The target is a HigA family addiction module antitoxin from Comamonadaceae.

Target sequence: MTALHTPPHPGEVLREYLPVDMSVTEVALRIGVSRQAFSKLLNGKAGVSAEMACRLASALQTRAEFWLSLQQAFDLWQVRQSGLPKVQRLAGLAKQ

Starting antibody Fv, with each chain numbered sequentially: VH: QVQLVQSGAELKKPGASVKLSCKASGYTSRFPLVSWVKQATGQGLEWIGEIFTPIDLIYYNEKFKGRATLTADKSTSTAYMELRSLRSEDSAVYFCARKDFPDLGAIWGTGTTVTVSS VL: DIQMTQSPSSLSASVGDRVTITCKASDHIYDVLAWYQQKPGQAPRLLISGASNLQTGVPSRFSGSGTGKDYTLTISSLQPEDFATYYCQQSYSVPLTFGGGTKVEIK

This is the structural model for those sequences.
Amino acid sequence: MTALHTPPHPGEVLREYLPVDMSVTEVALRIGVSRQAFSKLLNGKAGVSAEMACRLASALQTRAEFWLSLQQAFDLWQVRQSGLPKVQRLAGLAKQ
Amino acid sequence: QVQLVQSGAELKKPGASVKLSCKASGYTSRFPLVSWVKQATGQGLEWIGEIFTPIDLIYYNEKFKGRATLTADKSTSTAYMELRSLRSEDSAVYFCARKDFPDLGAIWGTGTTVTVSS
Amino acid sequence: DIQMTQSPSSLSASVGDRVTITCKASDHIYDVLAWYQQKPGQAPRLLISGASNLQTGVPSRFSGSGTGKDYTLTISSLQPEDFATYYCQQSYSVPLTFGGGTKVEIK
């Protein structure tokens, strides 16, 4: 199997999309975020917020929804890998 | 140097389906974002959809939703676009394109001509 | 859907002329806009991304400007090889949309 079935963290995708020779500090400055916040995202220690998604969209000429969709895929995968606790139904309680 | 090699011309009848391929050759990113664009003869450009191939994250232009299917084979670096229930107005050149990060450039295939005639 | 209204639809100009092509978006696209050149029988070639960022290998006579909804491609001194159709494209919102194109003819 050569296909990636585990969603990458958005930070992993972002690393490959950034200029190789530009420092994390310079990128953070250009997109208007703190170096610490940006570094956490790149290292998979923070997710992409809606505000960050909009900044990345302008910086990388992508849609903000693309970054949020990556985050959604990763977050759902992460929960599913941990196992869901038993959850009682709210719908379908009418007799039977 | 990355090149996008597209499959050859197709002649189809109305109601048929066509599946076009777009193979990346040369060095490729682990995280390709591949778009498909239609251009009817003498007409402008129309976006069909895009696929982020590592997890098959797909967005369609609503105009093509239900008839177009985007897929990818990550092992061969090939993206596919299938168009079903073909009509004469589907006669066009179909391009694949990929954004070239980090330069924000674009890499385009040479296009595949699809002709739909009775 | 964000529609891109491109004008003029065609123009004819002499070598050395300054050429200006405009695109108006139906809603704000926050500079998520590209300009393409297409010659007959070829795929589109990216000239400008981010409204104003000239791509590597594109001659400096091409420039882009604008913000918000209104964007402009300028060719400062038209050359014979600039005969082509030019398209703007927004990629801010799905569906991604192109302008209708501007055919530039050189006398």
């Amino acid at each position: 199997m050569t296909a990636l079935h585990t969603p990458p963290h958005p930070g992993e995708v972002l690393r490959e999309y950034l200029p190789v020779d530009m420092s994390v500090t310079e990128v953070a400055l250009r997109i208007g975020v703190s170096r610490q916040a940006f570094s956490k995202l790149l290292n998979g220690k923070a997710g992409v917020s809606a505000e960050m998604a909009c900044r990345l969209a302008s910086a990388l000429q992508t849609r903000a929804e693309f970054w949020l969709s990556l985050q959604q895929a990763f977050d759902l995968w992460q929960v599913r890998q941990s196992g869901l606790p038993k959850v009682q139904r709210l719908a379908g309680l009418a007799k039977q | 140097q990355v090149q996008l090699v597209q499959s050859g011309a197709e002649l189809k009848k109305p109601g048929a389906s066509v599946k076009l391929s777009c193979k990346a050759s040369g060095y490729t990113s682990r995280f390709p974002l591949v778009s498909w664009v239609k251009q009817a003869t003498g007409q402008g450009l129309e976006w069909i959809g895009e696929i982020f191939t590592p997890i098959d994250l797909i967005y369609y232009n609503e105009k093509f939703k239900g008839r177009a299917t985007l897929t990818a084979d990550k092992s061969t670096s090939t993206a596919y676009m299938e168009l079903r229930s073909l009509r004469s107005e589907d006669s066009a050149v179909y391009f694949c394109a990929r954004k070239d990060f980090p330069d924000l450039g674009a890499i385009w295939g040479t296009g595949t001509t699809v002709t739909v005639s009775s | 859907d964000i529609q891109m209204t491109q004008s003029p639809s065609s123009l004819s100009a002499s070598v050395g002329d300054r050429v200006t092509i405009t695109c108006k978006a139906s809603d704000h696209i926050y500079d998520v806009l590209a300009w393409y050149q297409q010659k007959p029988g070829q795929a589109p070639r990216l000239l400008i991304s981010g409204a104003s960022n000239l791509q590597t290998g594109v001659p400096s006579r091409f420039s882009g400007s604008g913000t918000g909804k209104d964007y402009t491609l300028t060719i400062s001194s038209l050359q014979p090889e600039d005969f082509a159709t030019y398209y703007c494209q927004q990629s801010y919102s799905v569906p991604l949309t192109f302008g209708g194109g501007t055919k530039v003819e050189i006398k």

Every structure and binding outcome here is a computed prediction, with no measurement behind it.

## Step 1: Three loops

The starting design is the first reference. Its heavy Phe31 lies against target Pro8, Glu12, Val13, Glu16 and Tyr17, heavy Lys99 hydrogen-bonds to the target's Gln61 backbone, and light Leu96 touches target Arg63. Do heavy F31Y, heavy K99R and light L96D make a weaker or stronger partner?

Stronger, by prediction, and this variant becomes the reference. Tyr31 keeps the old contacts, Arg99 also reaches the target's Leu60 backbone, and Asp96 forms a salt bridge with target Arg63. The added polar bonds probably help, though no edit is tested alone.

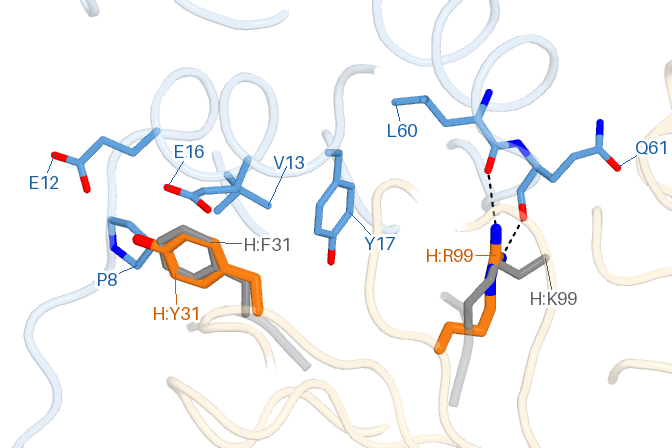
Heavy F31Y and K99R, old side chains gray and new ones orange, with target residues including Glu16, Tyr17, Leu60 and Gln61 in blue. The close-ups each come from a single predicted structure, whose polar contacts are dashed; only those that persist from model to model count as bonds in the text.

## Step 2: Light 31

The backbone of light Asp31 hydrogen-bonds to target Gln61. True or false: light D31Y makes a weaker binder?

True, predicted binding weakens, and the edit is dropped. Tyr31 only grazes Gln61. Since the lost bond came from the backbone, the bulky ring may have shifted the loop.

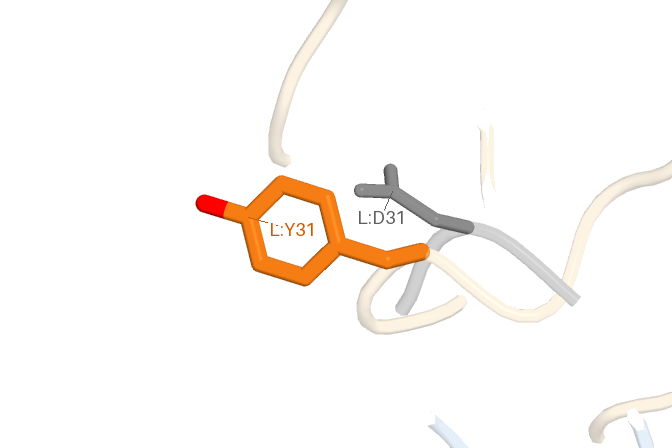
Light D31Y, with no target residue near enough to draw.

## Step 3: Heavy 59

Heavy Tyr59 rests on target Arg63 and Glu65, hydrogen-bonding to Ser69 and the backbones of Glu65 and Phe66. Where does heavy Y59K land relative to the reference?

Below it in predicted binding, so Tyr59 stays. Lys59 retains only the bond to target Ser69. A flexible, positive side chain is probably a poor substitute for a ring lying against an arginine.

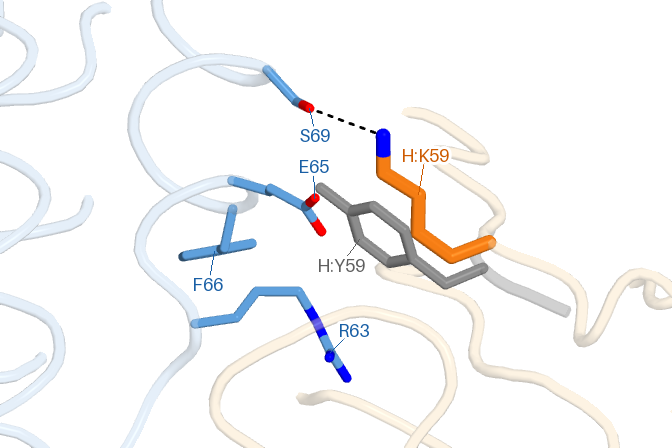
Heavy Y59K with target Arg63, Glu65, Phe66 and Ser69.

## Step 4: Both chains

Heavy Leu33 touches target Phe66, heavy Arg99 bonds to the target backbone at Leu60 and Gln61, and light Ser93 brushes target Arg63. How would you characterise the effect of heavy L33Q, heavy R99T and light S93V?

Very unfavourable: predicted binding suffers greatly, and all are discarded. Gln33 keeps its contact and adds a hydrogen bond to target Tyr17, Val93 stays marginal, and Thr99 has no lasting contact. Losing the arginine's bonds is a plausible part of the cost.

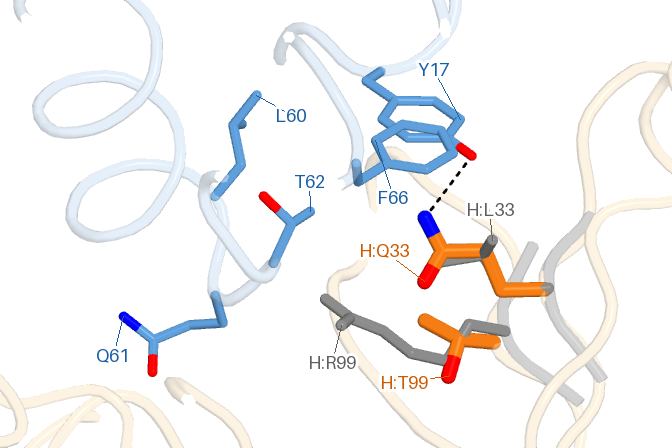
Heavy L33Q and R99T with target Tyr17, Leu60, Gln61 and Phe66.

## Step 5: Rings and branches

Light Gly50 bonds through its backbone to target Gln61, light Tyr92 skims the target around Ala57 and Ala64, and heavy Leu33 meets target Phe66. Is binding preserved, improved or reduced following heavy L33I, light G50Y and light Y92V?

Reduced, as modelled, and the reference stands. Ile33 still meets target Phe66, Tyr50 trades the Gln61 bond for one to target Ser58, and Val92 makes no stable contact. Heavy Tyr59 also loses its bonds to the target backbone, which may contribute.

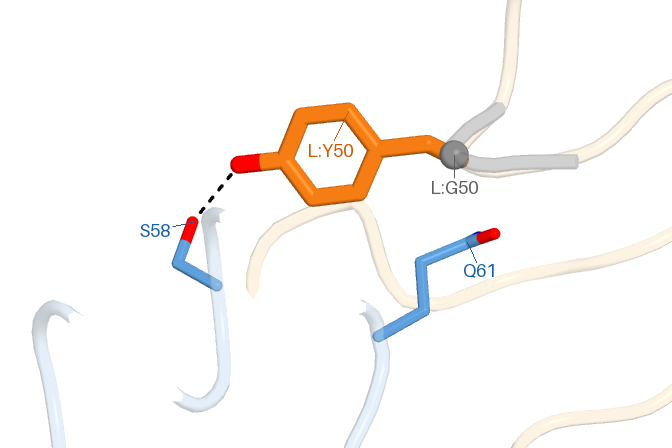
Light G50Y with target Ser58 and Gln61.

## Step 6: Moving a proline

Heavy Pro54 and Asp56 have no consistent target contact, and light Tyr92 has only glancing ones. Do heavy P54A, heavy D56P and light Y92L make the binder stickier?

No, it is predicted to be less sticky, and none is kept. Pro56 reaches target His5 and Leu92 bonds backbone to backbone with target Ala64, but heavy Phe52 leaves target Val13 and Leu70. Moving the proline may reshape the loop that carries Phe52.

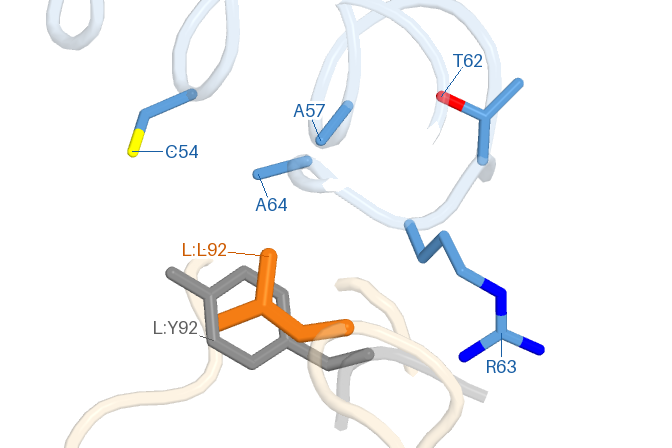
Light Y92L with target Cys54, Ala57, Arg63 and Ala64.

## Step 7: Heavy 54, 59 and 101

Heavy Phe101 presses on target Tyr17 and Thr62, heavy Tyr59 covers target Arg63 and Glu65, and heavy Pro54 has no regular partner. Is the heavy P54N, Y59V and F101A variant a weaker or stronger partner?

Much weaker, the prediction says, so it is set aside. Neither Asn54 nor Val59 holds the target, while Ala101 touches target Glu16 and Tyr17. Removing both aromatic rings probably sacrifices too much packing.

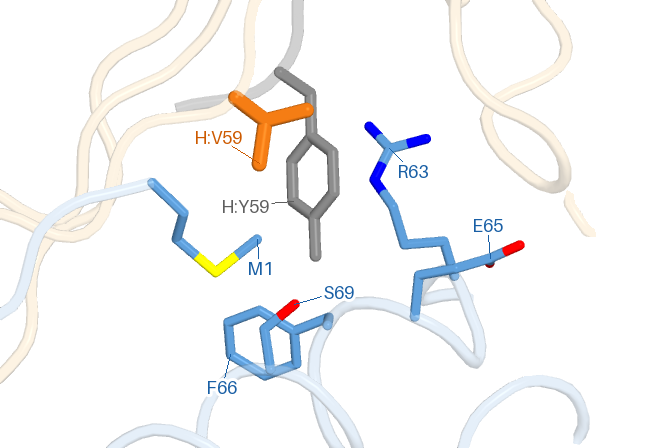
Heavy Y59V with target Arg63, Glu65, Phe66 and Ser69.

## Step 8: Across the heavy loops

Heavy Arg30 forms a salt bridge with target Glu16, heavy Phe52 sits on target Val13, Phe66 and Leu70, and heavy Arg99 holds the target backbone. True or false: heavy R30N, F52I and R99M weaken binding?

True, by a large predicted margin, and the reference is unchanged. Asn30 still contacts target Glu16 but without the charge pairing, Ile52 reaches only target Phe66, and Met99 cannot donate the arginine's hydrogen bonds. Any of these losses could matter.

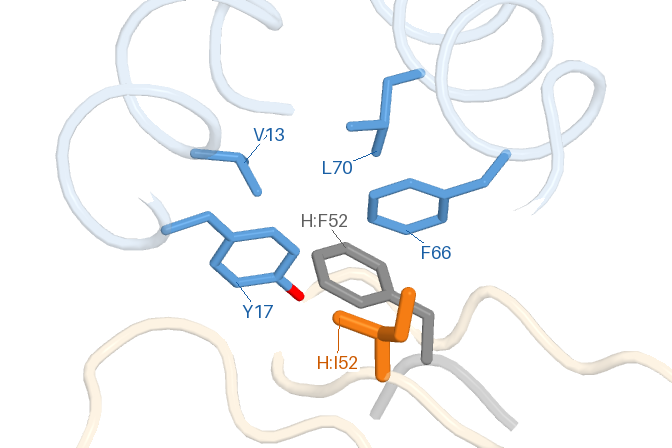
Heavy F52I with target Val13, Tyr17, Phe66 and Leu70.

## Step 9: Heavy 31, 52 and 104

Heavy Tyr31 spans the target surface from Pro8 to Tyr17, heavy Phe52 covers target Val13, Phe66 and Leu70, and heavy Leu104 touches target Leu60. Where does the heavy Y31A, F52Y and L104I variant land?

Far below the reference in computed binding, so it is dropped. Ala31 loses its hold, Tyr52 misses target Val13, and Ile104 scarcely reaches target Leu60. The missing ring at 31 is a likely cause, though its effect is not isolated.

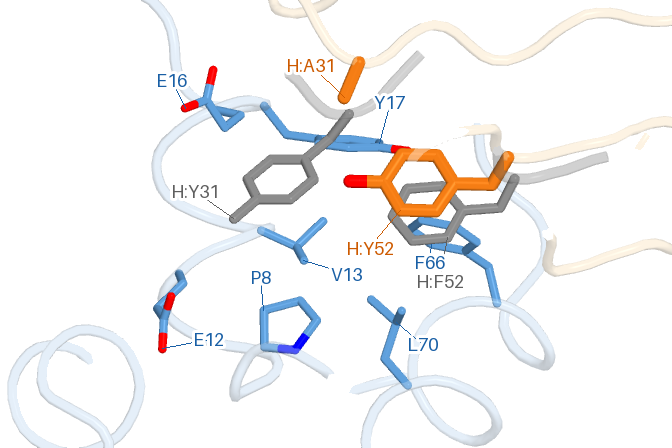
Heavy F52Y and Y31A with target Pro8, Val13, Tyr17, Phe66 and Leu70.

## Step 10: Heavy 102

Heavy Pro102 lightly brushes the target from Glu16 to Val20. Is binding preserved, improved or reduced following heavy P102F?

Reduced, in the prediction, so proline stays. Phe102 settles against target Tyr17, Leu18, Pro19 and Leu60, yet heavy Tyr31, Leu33 and Tyr59 each lose some packing. Making room for the ring seems to disturb the fit elsewhere.

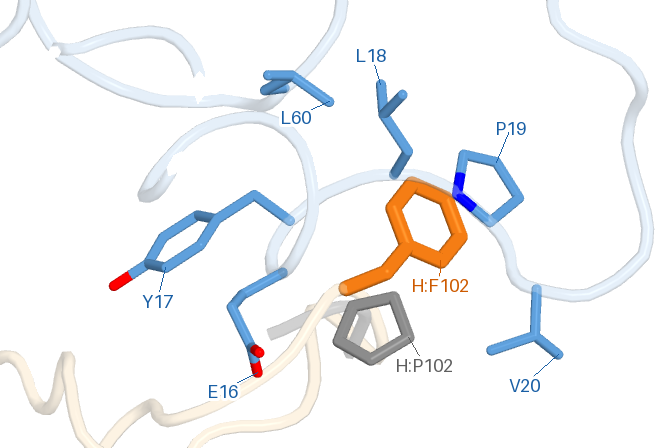
Heavy P102F with target Tyr17, Leu18, Pro19 and Leu60.

## Step 11: Heavy 99

Heavy Arg99 lies along target Gln61, bonding to its backbone and that of Leu60. Does heavy R99T alone make the binder stickier?

No, it is expected to be less sticky, and Arg99 is retained. Thr99 appears too short to reach, and heavy Phe101 also loses its packing. The drop is smaller than in step 4, suggesting that the other edits there added to the cost.

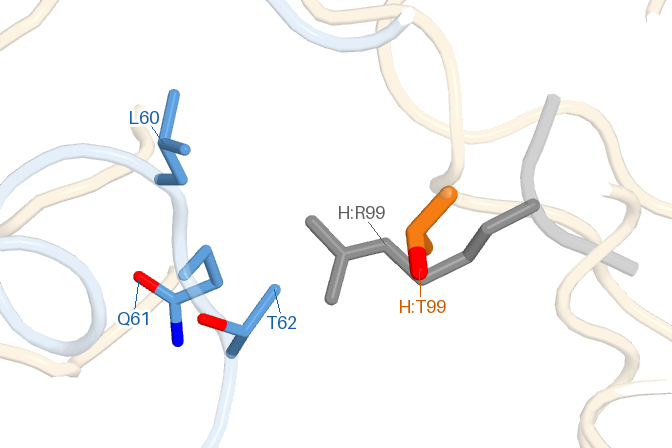
Heavy R99T with target Leu60, Gln61 and Thr62.

## Step 12: Heavy 100

Heavy Asp100 makes no sustained contact with the target. Is the heavy D100E variant a weaker or stronger partner?

Apparently neither: predicted binding is about the same, and the reference stays. Glu100 finds no partner either, so keeping the charge while lengthening the side chain probably changes little.

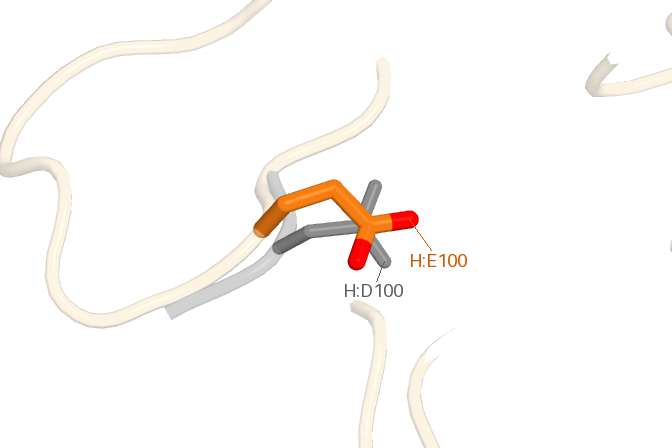
Heavy D100E, with no target residue close enough to show.

## Step 13: Heavy 57, 101 and 102

Heavy Leu57 touches target Phe66 and Ser69, heavy Phe101 meets target Tyr17 and Thr62, and heavy Pro102 skims the surface nearby. How would you characterise the effect of heavy L57I, F101N and P102R?

Unfavourable: modelled binding suffers, and none is carried forward. Ile57 shifts toward target Leu70, Asn101 touches target Glu16 and Tyr17, and Arg102 forms a salt bridge with that glutamate. These gains may not repay the packing lost by heavy Tyr31 and Arg99.

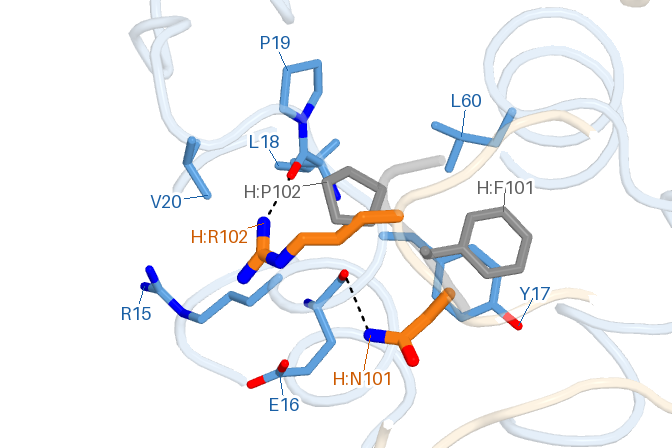
Heavy P102R and F101N with target Glu16, Tyr17, Leu18 and Val20.

## Step 14: Heavy 57, 99 and 101

Heavy Leu57 and Phe101 start with those same contacts, and heavy Arg99 with its bonds to target Leu60 and Gln61. True or false: heavy L57Y, R99N and F101R make a weaker binder?

False; predicted binding barely shifts, and the reference remains. Tyr57 keeps the leucine's partners, Asn99 loses the bonds, and Arg101 rests on target Glu16, which gains a hydrogen bond from heavy Ser29. Given step 11, the new arrangement seems to compensate for losing Arg99.

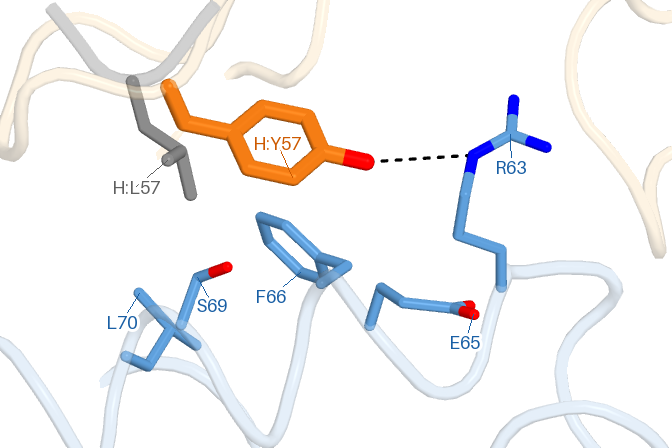
Heavy L57Y with target Phe66, Ser69 and Leu70.

## Step 15: Heavy 99, light 94 and 96

Light Val94 touches target Arg63, light Asp96 pairs with its charge, and heavy Arg99 bonds to the target backbone nearby. Where does the variant with heavy R99K, light V94S and light D96L land?

On par in predicted binding, so the reference holds. Lys99 and Leu96 return to their starting contacts, while Ser94 hydrogen-bonds to target Arg63 and Glu65. Gains and losses may be cancelling.

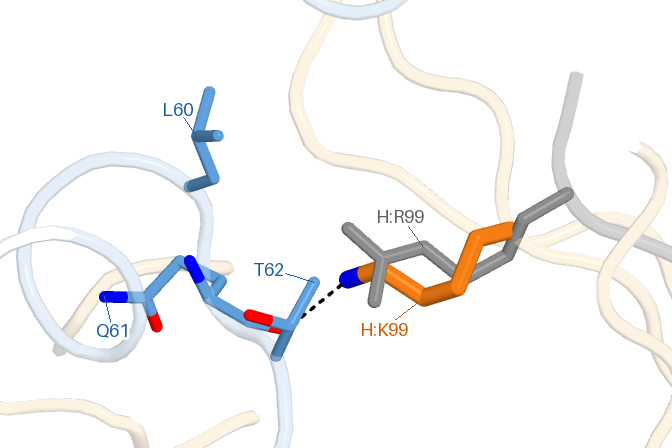
Heavy R99K with target Leu60, Gln61 and Thr62.

## Step 16: Light 94

Light Val94 offers target Arg63 a nonpolar contact. How would you characterise the effect of light V94S alone?

Favourable: predicted binding improves, and this becomes the reference. Ser94 hydrogen-bonds to target Arg63 and Glu65, and heavy Trp47 now meets that arginine too. A small hydroxyl side chain seems to suit this charged patch. The result also suggests that the two reversions in step 15 together offset its benefit.

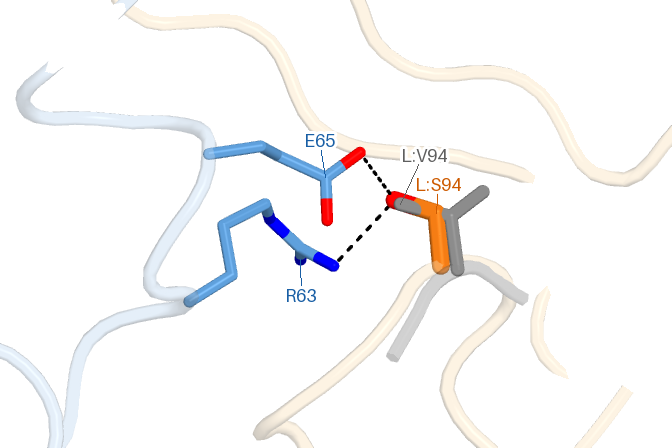
Light V94S with target Arg63 and Glu65.

## Step 17: A tyrosine hydroxyl

Heavy Tyr59 lies on target Arg63 and Glu65, bonding to Ser69 and the Glu65 backbone. Is binding preserved, improved or reduced following heavy Y59F?

Preserved, as computed, and the reference keeps tyrosine. Phe59 gives up the hydrogen bonds but sits against target Arg63, Glu65, Phe66 and Ser69. Alongside the lysine and valine results, this suggests that the ring matters more than its hydroxyl.

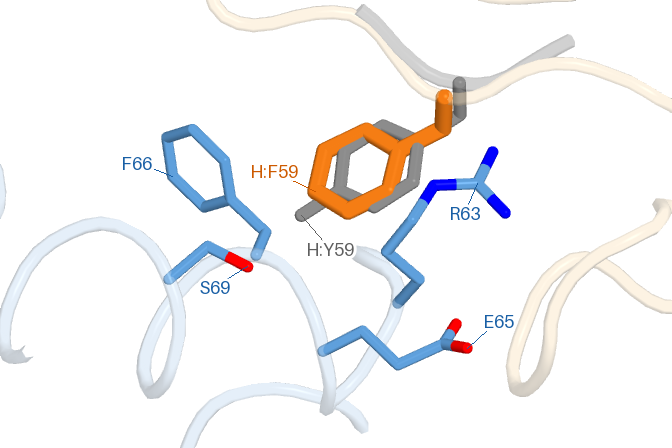
Heavy Y59F with target Arg63, Glu65, Phe66 and Ser69.

## Step 18: Small light-chain residues

Light Gly50 bonds to target Gln61, light Ser91 grazes target Gln61 through Arg63, and light Ser94 bonds to target Arg63 and Glu65. Do light G50K, S91T and S94P make the binder stickier?

No, far less sticky by prediction, and they are discarded. Lys50 bonds to the target's Ser58 backbone instead, Thr91 remains peripheral, and Pro94 has neither a hydroxyl nor a backbone NH to offer. Light Asp31 also releases target Gln61, so lost hydrogen bonds are a likely explanation.

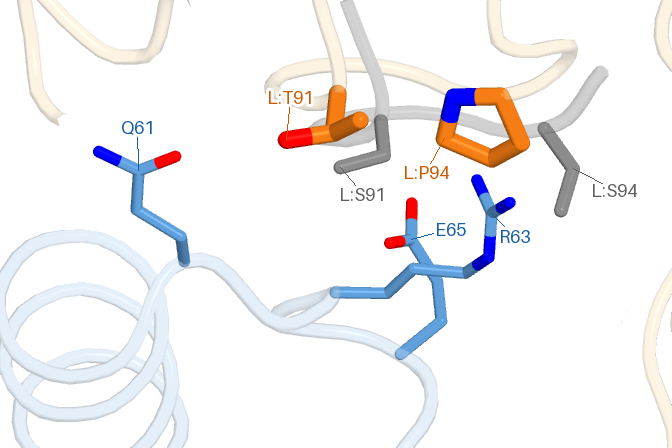
Light S94P and S91T with target Gln61, Arg63 and Glu65.

## The resulting design

The best design comes from step 16. It carries heavy F31Y and K99R with light V94S and L96D, and is predicted to bind far better than the start.

Final sequence: VH: QVQLVQSGAELKKPGASVKLSCKASGYTSRYPLVSWVKQATGQGLEWIGEIFTPIDLIYYNEKFKGRATLTADKSTSTAYMELRSLRSEDSAVYFCARRDFPDLGAIWGTGTTVTVSS VL: DIQMTQSPSSLSASVGDRVTITCKASDHIYDVLAWYQQKPGQAPRLLISGASNLQTGVPSRFSGSGTGKDYTLTISSLQPEDFATYYCQQSYSSPDTFGGGTKVEIK

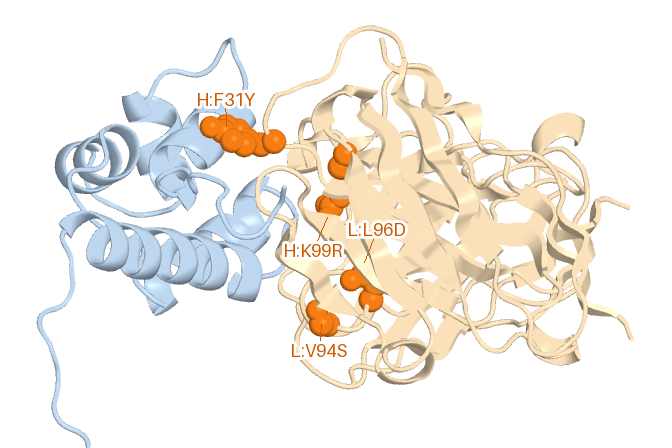
The whole final complex, target pale blue and binder pale orange, with side chains that differ from the start as orange spheres.

Against this target, the predictions favour polar partners around its Arg63 and Glu65. Serine at light 94 has the clearest support. Acidic residues at light 96 and heavy 50 pair with the arginine, although neither is tested alone. At heavy 99, a long hydrogen-bond donor suits the target's Gln61 backbone, even though heavy Arg99 ends up near the like charge of target Arg63. The backbones of light 31, 33 and 50 also hold Gln61.

The predictions likewise favour aromatic packing: tyrosine or phenylalanine at heavy 59 and, on the evidence of combined edits, rings at heavy 31 beside target Val13 and Tyr17 and at heavy 52 beside target Phe66 and Leu70. They argue against stripping those rings, shortening heavy 99 without compensation, or adding bulk at light 31, light 50 or heavy 102, where larger side chains come with the loss of existing contacts.